The target is the 50S ribosomal protein L7ae from Clostridia.

Target sequence: MKMTKTKELLCKIGLAKKAGGLLSGTDIVCSGIRERKVLVVIASSDLSENTAKRLSDRCRYYDIRLIACEASKEELGAAIGKPFTACVGITDKNLSELICRNL

Starting binder sequence: GIEIGEVDASKIREEDGKDVYNIFVPIKQGKKKYSADIEVVNGKVSLEEVREALSQYDDLSEEDIEAIYERVKEAIAQQ

Folding the sequences together gives this model.
């Protein structure tokens, strides 16, 4: 059975969470970007304008890829065992490559 | 001189009836990048707070710090 691109992405995000290679939440991800821990950011489709700006400005400054996925905050949260999250930051090189491979 | 990027100021919480902002200041000088990570309470920021936030950098002039401070105030005023 062929999964959608969004479902495939969410599965890989779930793997990153289980492996301990993921940060979640806007403030935590922004701090991780600043600390050079974050290699790629995946953002939900329903970010507020303020959150989207905070993420995009930082990712551009630090040369970090920002992926806007079609998943809502609720769907992205569910992938990592939370009720919702606006974004996740991947902190492991191998996991970031896995996530970016088919985009 | 330095090049100051777009300063982001966002309300992140409220403490004792006062707004708390997180201020992101991206800064470049040639290939060097600097940043300041500042929490500002009640829309008030001092030059000394900005200087302290940049204190790890030994090649920013007082004029540079003052320029960054003015950009932080501008960003806060836009909130």
């Amino acid at each position: 059975m062929k999964m959608t691109k969004t479902k495939e992405l969410l599965c890989k995000i779930g793997l990153a969470k289980k492996a301990g290679g993921l940060l979640s939440g806007t403030d935590i991800v922004c701090s991780g970007i600043r600390e050079r821990k974050v290699l790629v950011v995946i953002a939900s489709s329903d970010l507020s304008e303020n959150t989207a700006k905070r993420l995009s400005d930082r990712c551009r400054y630090y040369d970090i890829r920002l992926i806007a996925c079609e998943a809502s905050k609720e769907e992205l949260g569910a992938a990592i065992g939370k009720p919702f999250t606006a974004c996740v930051g991947i902190t492991d090189k191998n996991l970031s490559e896995l996530i970016c491979r088919n985009l | 001189g330095i090049e100051i990027g777009e300063v982001d100021a966002s309300k992140i919480r409220e403490e004792d009836g006062k707004d708390v902002y997180n201020i992101f200041v991206p800064i470049k000088q040639g290939k060097k990048k600097y940043s300041a990570d500042i929490e500002v309470v009640n829309g008030k920021v001092s030059l000394e707070e900005v200087r302290e936030a940049l204190s790890q950098y030994d090649d920013l002039s007082e004029e540079d710090i003052e320029a960054i401070y003015e950009r932080v105030k501008e960003a806060i005023a836009q909130q």

All structures and effects described here come from computational prediction, and none has been confirmed by experiment.

## Variant 1: I38V

The mutation I38V, in the binder's third strand, leaves computed binding about the same. Valine is one carbon smaller than isoleucine and similarly suited to a strand. Neither version can be placed reliably on the target, and the starting design remains the current lead.

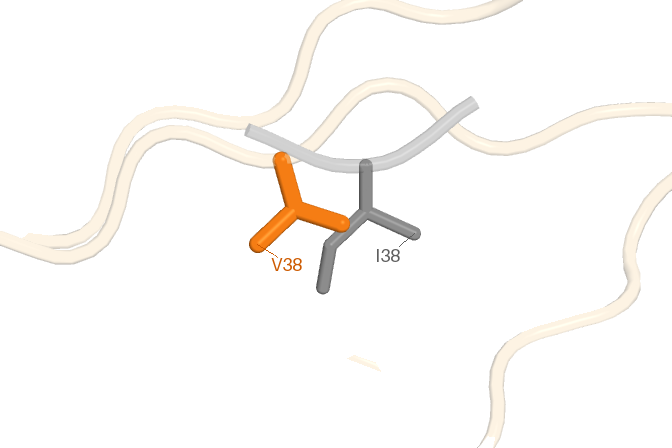
Close-up of I38V, with the old side chain in gray and the new one in orange; target residues, blue in these views, are too distant to appear here. The close-ups each come from a single predicted structure, whose polar contacts are dashed; some don't hold up in repeat predictions, and the text doesn't count them.

## Variant 2: G1S

Replacing the binder's first residue, G1S, has no appreciable effect on predicted affinity. Serine adds a small polar side chain in the N-terminal loop, but the binding mode stays uncertain. The mutation is not kept.

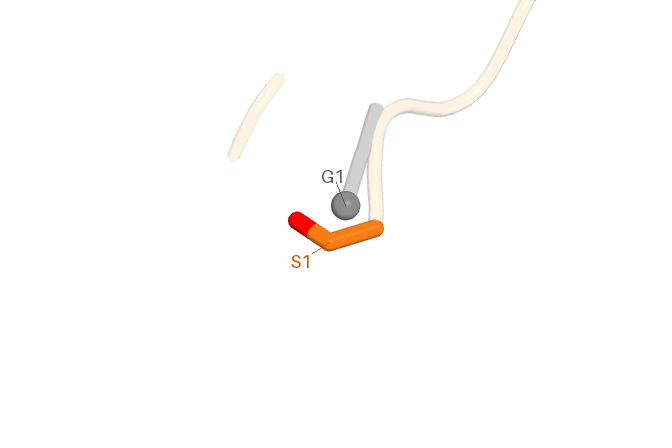
G1S, with the old binder overlaid on the new pose and no target residue near enough to show.

## Variant 3: S10E

With S10E, the variant comes out roughly level with the current lead in the prediction. The added negative charge on the binder's first strand does not produce a well-defined complex, so there are no dependable contacts to compare. S10 stays.

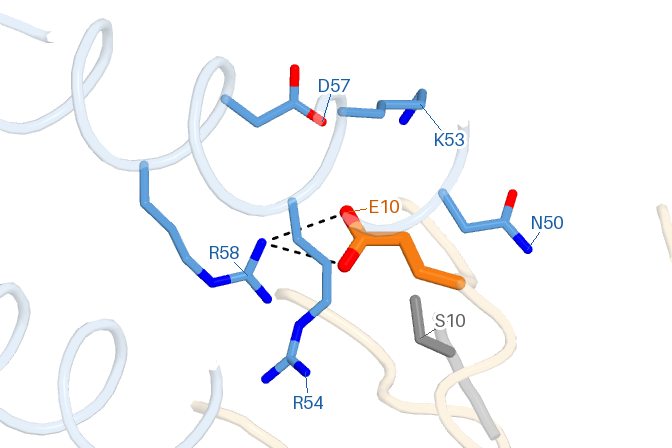
S10E, shown with target residues N50, K53, R54, D57 and R58.

## Variant 4: D37P

D37P is expected to reduce affinity. Proline lacks a backbone amide hydrogen and tends to disrupt sheets, so it may disturb the binder's third strand. This remains an inference, since the docking is uncertain with either residue. The starting design is retained.

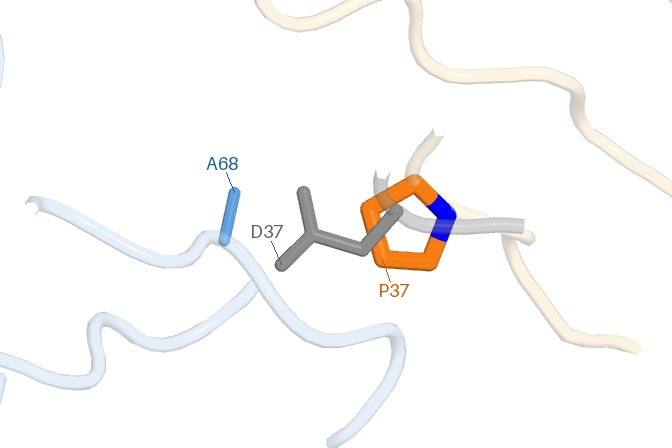
D37P beside target A68, with the old binder overlaid on the new pose.

## Variant 5: S10W and Q56E

Computed binding goes down when S10W is combined with Q56E. The first mutation puts a bulky ring on the binder's first strand, and the second adds a negative charge to a loop. With no reliable placement before or after, contacts cannot explain the loss or assign it to either mutation. Both are discarded.

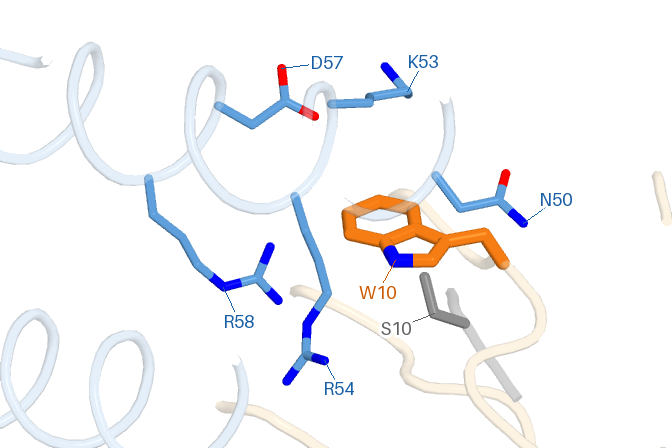
S10W, shown with target residues N50, K53, R54, D57 and R58.

## Variant 6: Y34F

Y34F is predicted to stabilize the complex by a large margin. The binder now settles into a defined position, where F34, in the third strand, forms a backbone hydrogen bond with target Y61.

The mutation removes only a hydroxyl group, and the observed bond in the model does not require a particular side chain. The benefit is therefore probably indirect: a fully nonpolar ring may sit better in the binder and help present the strand to the target. This variant becomes the current lead.

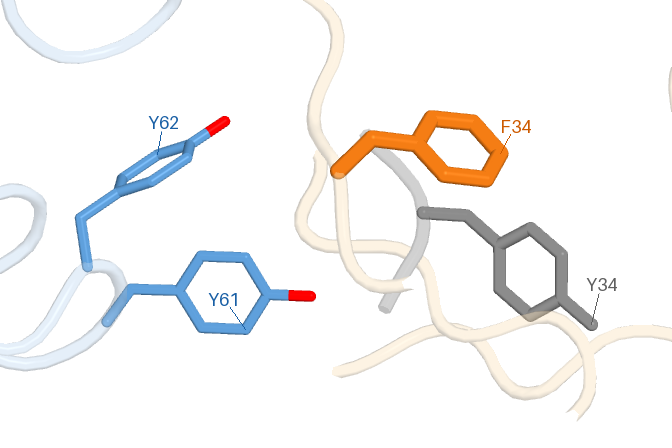
Y34F, shown with target residues Y61 and Y62.

## Variant 7: S10W and E39D

The pair S10W and E39D comes out far behind the current lead in the prediction. Binder S10 rests against target R54, whereas W10 spreads across target N50, K53 and R54. Binder position 39, in the third strand, has no persistent contact with the target as either glutamate or aspartate. The wider footprint of tryptophan does not translate into a gain, although this variant cannot separate the two effects. Neither mutation is kept.

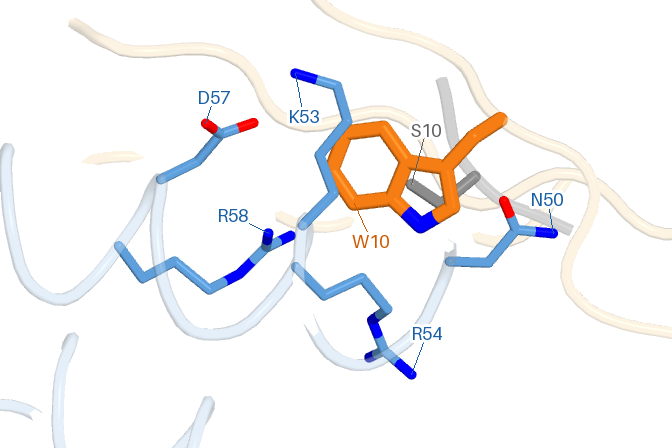
S10W in the double mutant, with target residues N50, K53, R54, D57 and R58.

## Variant 8: S10W

On its own, S10W is expected to reduce affinity sharply. The serine's contact with target R54 gives way to a complex with no dependable arrangement, so tryptophan alone is enough to cause a large predicted loss. A plausible reading is that the large ring fits poorly against this polar stretch of target helix. The current lead keeps S10.

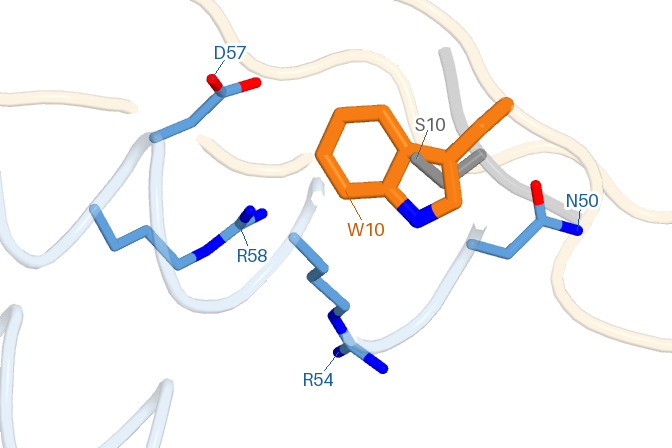
S10W alone, with target residues N50, R54, D57 and R58.

## Variant 9: N22R

Computed binding falls steeply with N22R. In the current lead, N22 on the binder's second strand hydrogen-bonds to target R58; with arginine, the binder no longer docks convincingly. The mutation replaces a compact hydrogen-bond acceptor with a long, positive side chain facing another arginine, so both size and repulsion may contribute. N22 is retained.

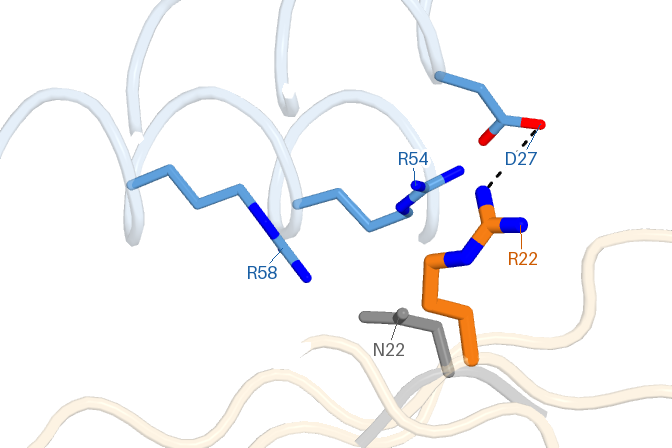
N22R, shown with target residues D27, R54 and R58.

## Variant 10: D16E and F34Y

Together, D16E and F34Y are predicted to destabilize the complex severely. Binder D16 lies in a loop and has no lasting target contact, while F34 makes the backbone hydrogen bond to target Y61. After the mutations, the binding mode is again unresolved. The return to tyrosine is the likelier cause, given the effect of the opposite exchange in variant 6, but D16E is not tested separately. Both are dropped.

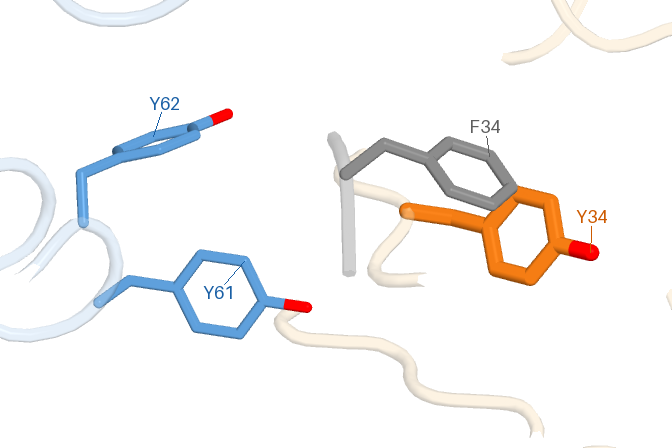
F34Y, shown with target residues Y61 and Y62.

## Variant 11: E39D

E39D alone comes out far behind in the prediction. Binder E39 does not consistently touch the target, yet shortening it by one methylene group leaves the complex poorly defined. The contacts offer no explanation for this. The Y34F design remains the current lead.

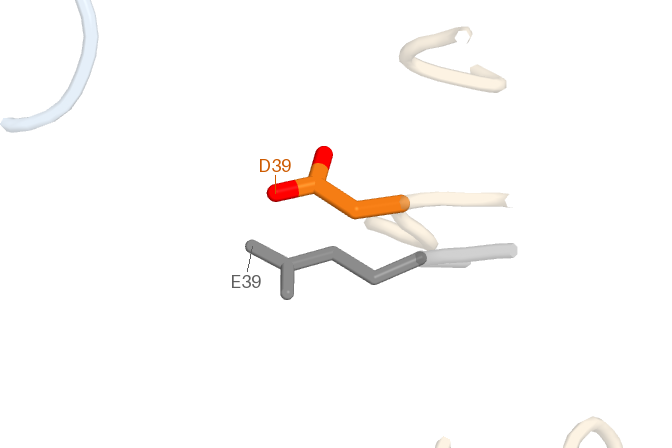
E39D, with no target residue close enough to be drawn.

## Variant 12: I27L and K33L

Combining I27L with K33L is expected to enhance affinity. On the binder's second strand, L27 keeps the backbone hydrogen bond that I27 makes with target Y61. On the third strand, L33 preserves the lysine's backbone hydrogen bond with target R36 and still lies against Y61, though it loses a hydrogen bond to the Y61 backbone.

Leucine may be a better nonpolar partner for the tyrosine ring, and removing a positive charge near target R36 could also help. Neither mutation is tested alone, so the gain belongs to the pair. Both are carried forward in the current lead.

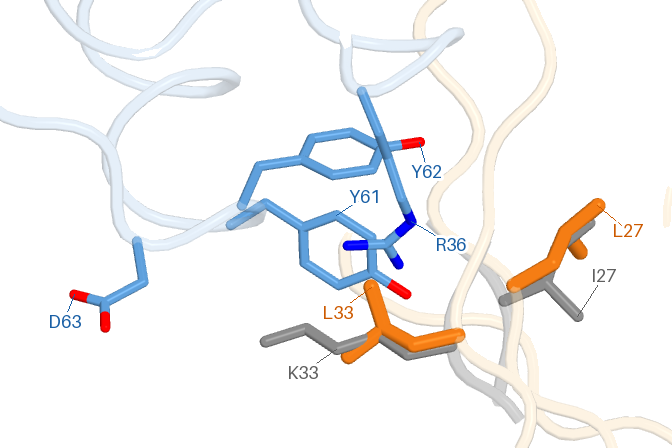
I27L and K33L, shown with target residues R36, Y61, Y62 and D63.

## Variant 13: N22Y

N22Y is predicted to destabilize the complex substantially. The hydrogen bond from binder N22 to target R58 is replaced by no reliable contact, as the docking becomes uncertain. Tyrosine is neutral, so charge repulsion cannot account for both this result and that of N22R. The common feature is greater bulk in place of the amide, which suggests that the site favors a small polar residue. N22 stays.

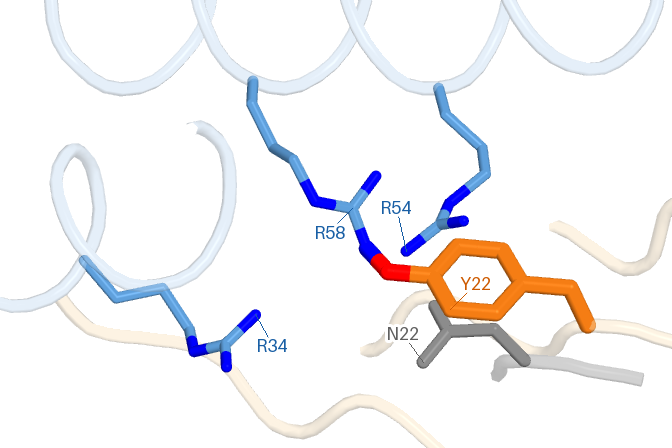
N22Y, shown with target residues R34, R54 and R58.

## Variant 14: E39D

Introduced into the design carrying L27 and L33, E39D makes computed binding go up. Neither residue at binder position 39 engages the target consistently, so contacts do not account for the gain. The same mutation causes a large predicted loss in variant 11, which suggests dependence on the surrounding sequence or sensitivity in the prediction, rather than a general preference for aspartate. D39 joins the current lead.

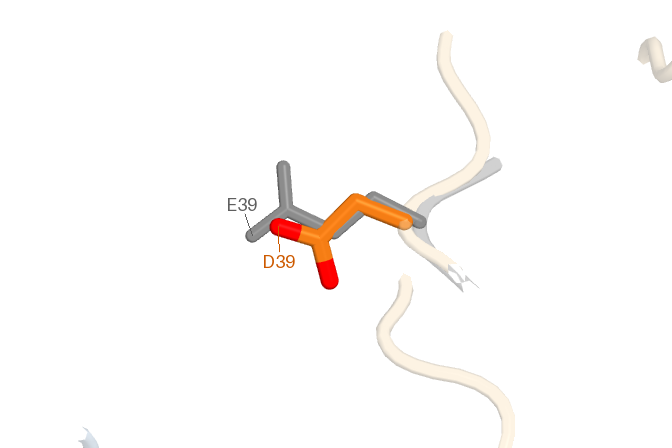
E39D in the binder carrying L27 and L33, with no target residue within drawing range.

## Variant 15: L27R

The L27R variant falls far behind the current lead in the prediction. Binder L27 forms a backbone hydrogen bond with target Y61, whereas R27 forms one with target K53, and the binder sits in a different orientation. Since both isoleucine and leucine support the Y61 bond, a nonpolar side chain here may help hold the second strand in place. L27 is retained.

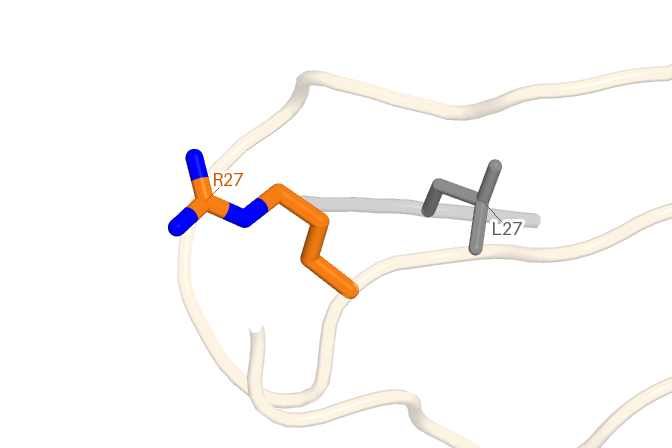
L27R, with the old binder overlaid on the new pose and no target residue near enough to show.

## Variant 16: D37K

A large drop in affinity is expected from D37K. Binder D37 forms salt bridges with target R34 and R58, and the lysine variant has no well-defined binding mode. Reversing the charge probably turns attraction to these arginines into repulsion. D37P also removes the carboxylate and loses ground, although in a design with uncertain docking. The current lead keeps D37.

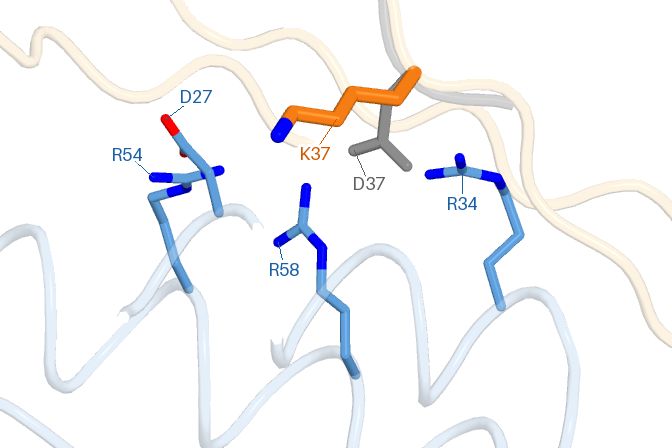
D37K overlaid on the earlier design's pose, with target residues D27, R34, R54 and R58.

## Variant 17: F24M and Y57H

With F24M and Y57H, computed binding goes down markedly. Binder F24, on the second strand, lies against target D57, R58 and Y61, while binder Y57, in a loop, only grazes target R34. The double mutant cannot be placed with confidence. Exchanging the flat ring of F24 for a flexible methionine is the more plausible cause, but the two mutations are not separated. Neither is kept.

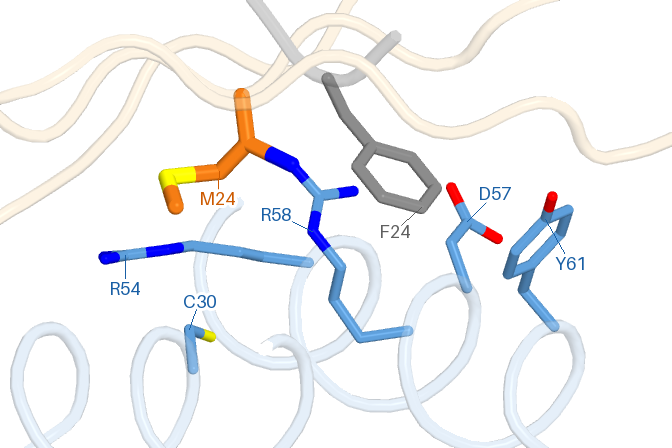
F24M, shown with target residues C30, R54, D57, R58 and Y61.

## The best design and what the target favors

The best design is variant 14, which carries I27L, K33L, Y34F and E39D. It comes out far ahead of the starting design in the prediction and has a confidently modelled interface.

Final binder sequence: GIEIGEVDASKIREEDGKDVYNIFVPLKQGKKLFSADIDVVNGKVSLEEVREALSQYDDLSEEDIEAIYERVKEAIAQQ

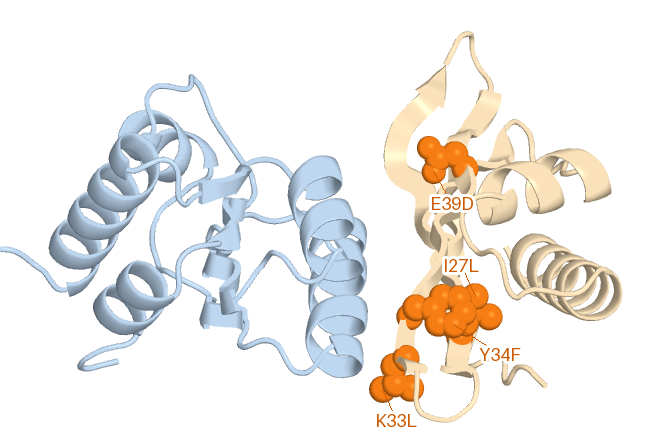
The whole final complex, with the target in pale blue, the binder in pale orange and the side chains that differ from the start as orange spheres.

The predictions favor a binder that lays its strands against the target's helical surface from K53 to Y62, along with target R34 and the loop residue R36. Target Y61 is central: binder F24, P26 and L33 contact it, and L27 and F34 form backbone hydrogen bonds with it. Binder L33 also bonds through the backbone to target R36, and S35 hydrogen-bonds to target Y62. Nonpolar side chains suit this region, with phenylalanine preferred over tyrosine at binder position 34, leucines favored as a pair at 27 and 33, and an aromatic ring probably useful at 24.

The target's basic residues are best met by acidic or small polar partners. Binder D37 pairs with target R34 and R58, N22 hydrogen-bonds to R58, and S10, I12 and N22 rest against R54. Binder D8 forms a salt bridge with target K53, although it also lies near the like charge of target D57. The predictions argue against bulky residues at binder positions 10 and 22, positive charge at 22, 27 and 37, and proline at 37, while the benefit of D39 should not be assumed to carry over to other designs.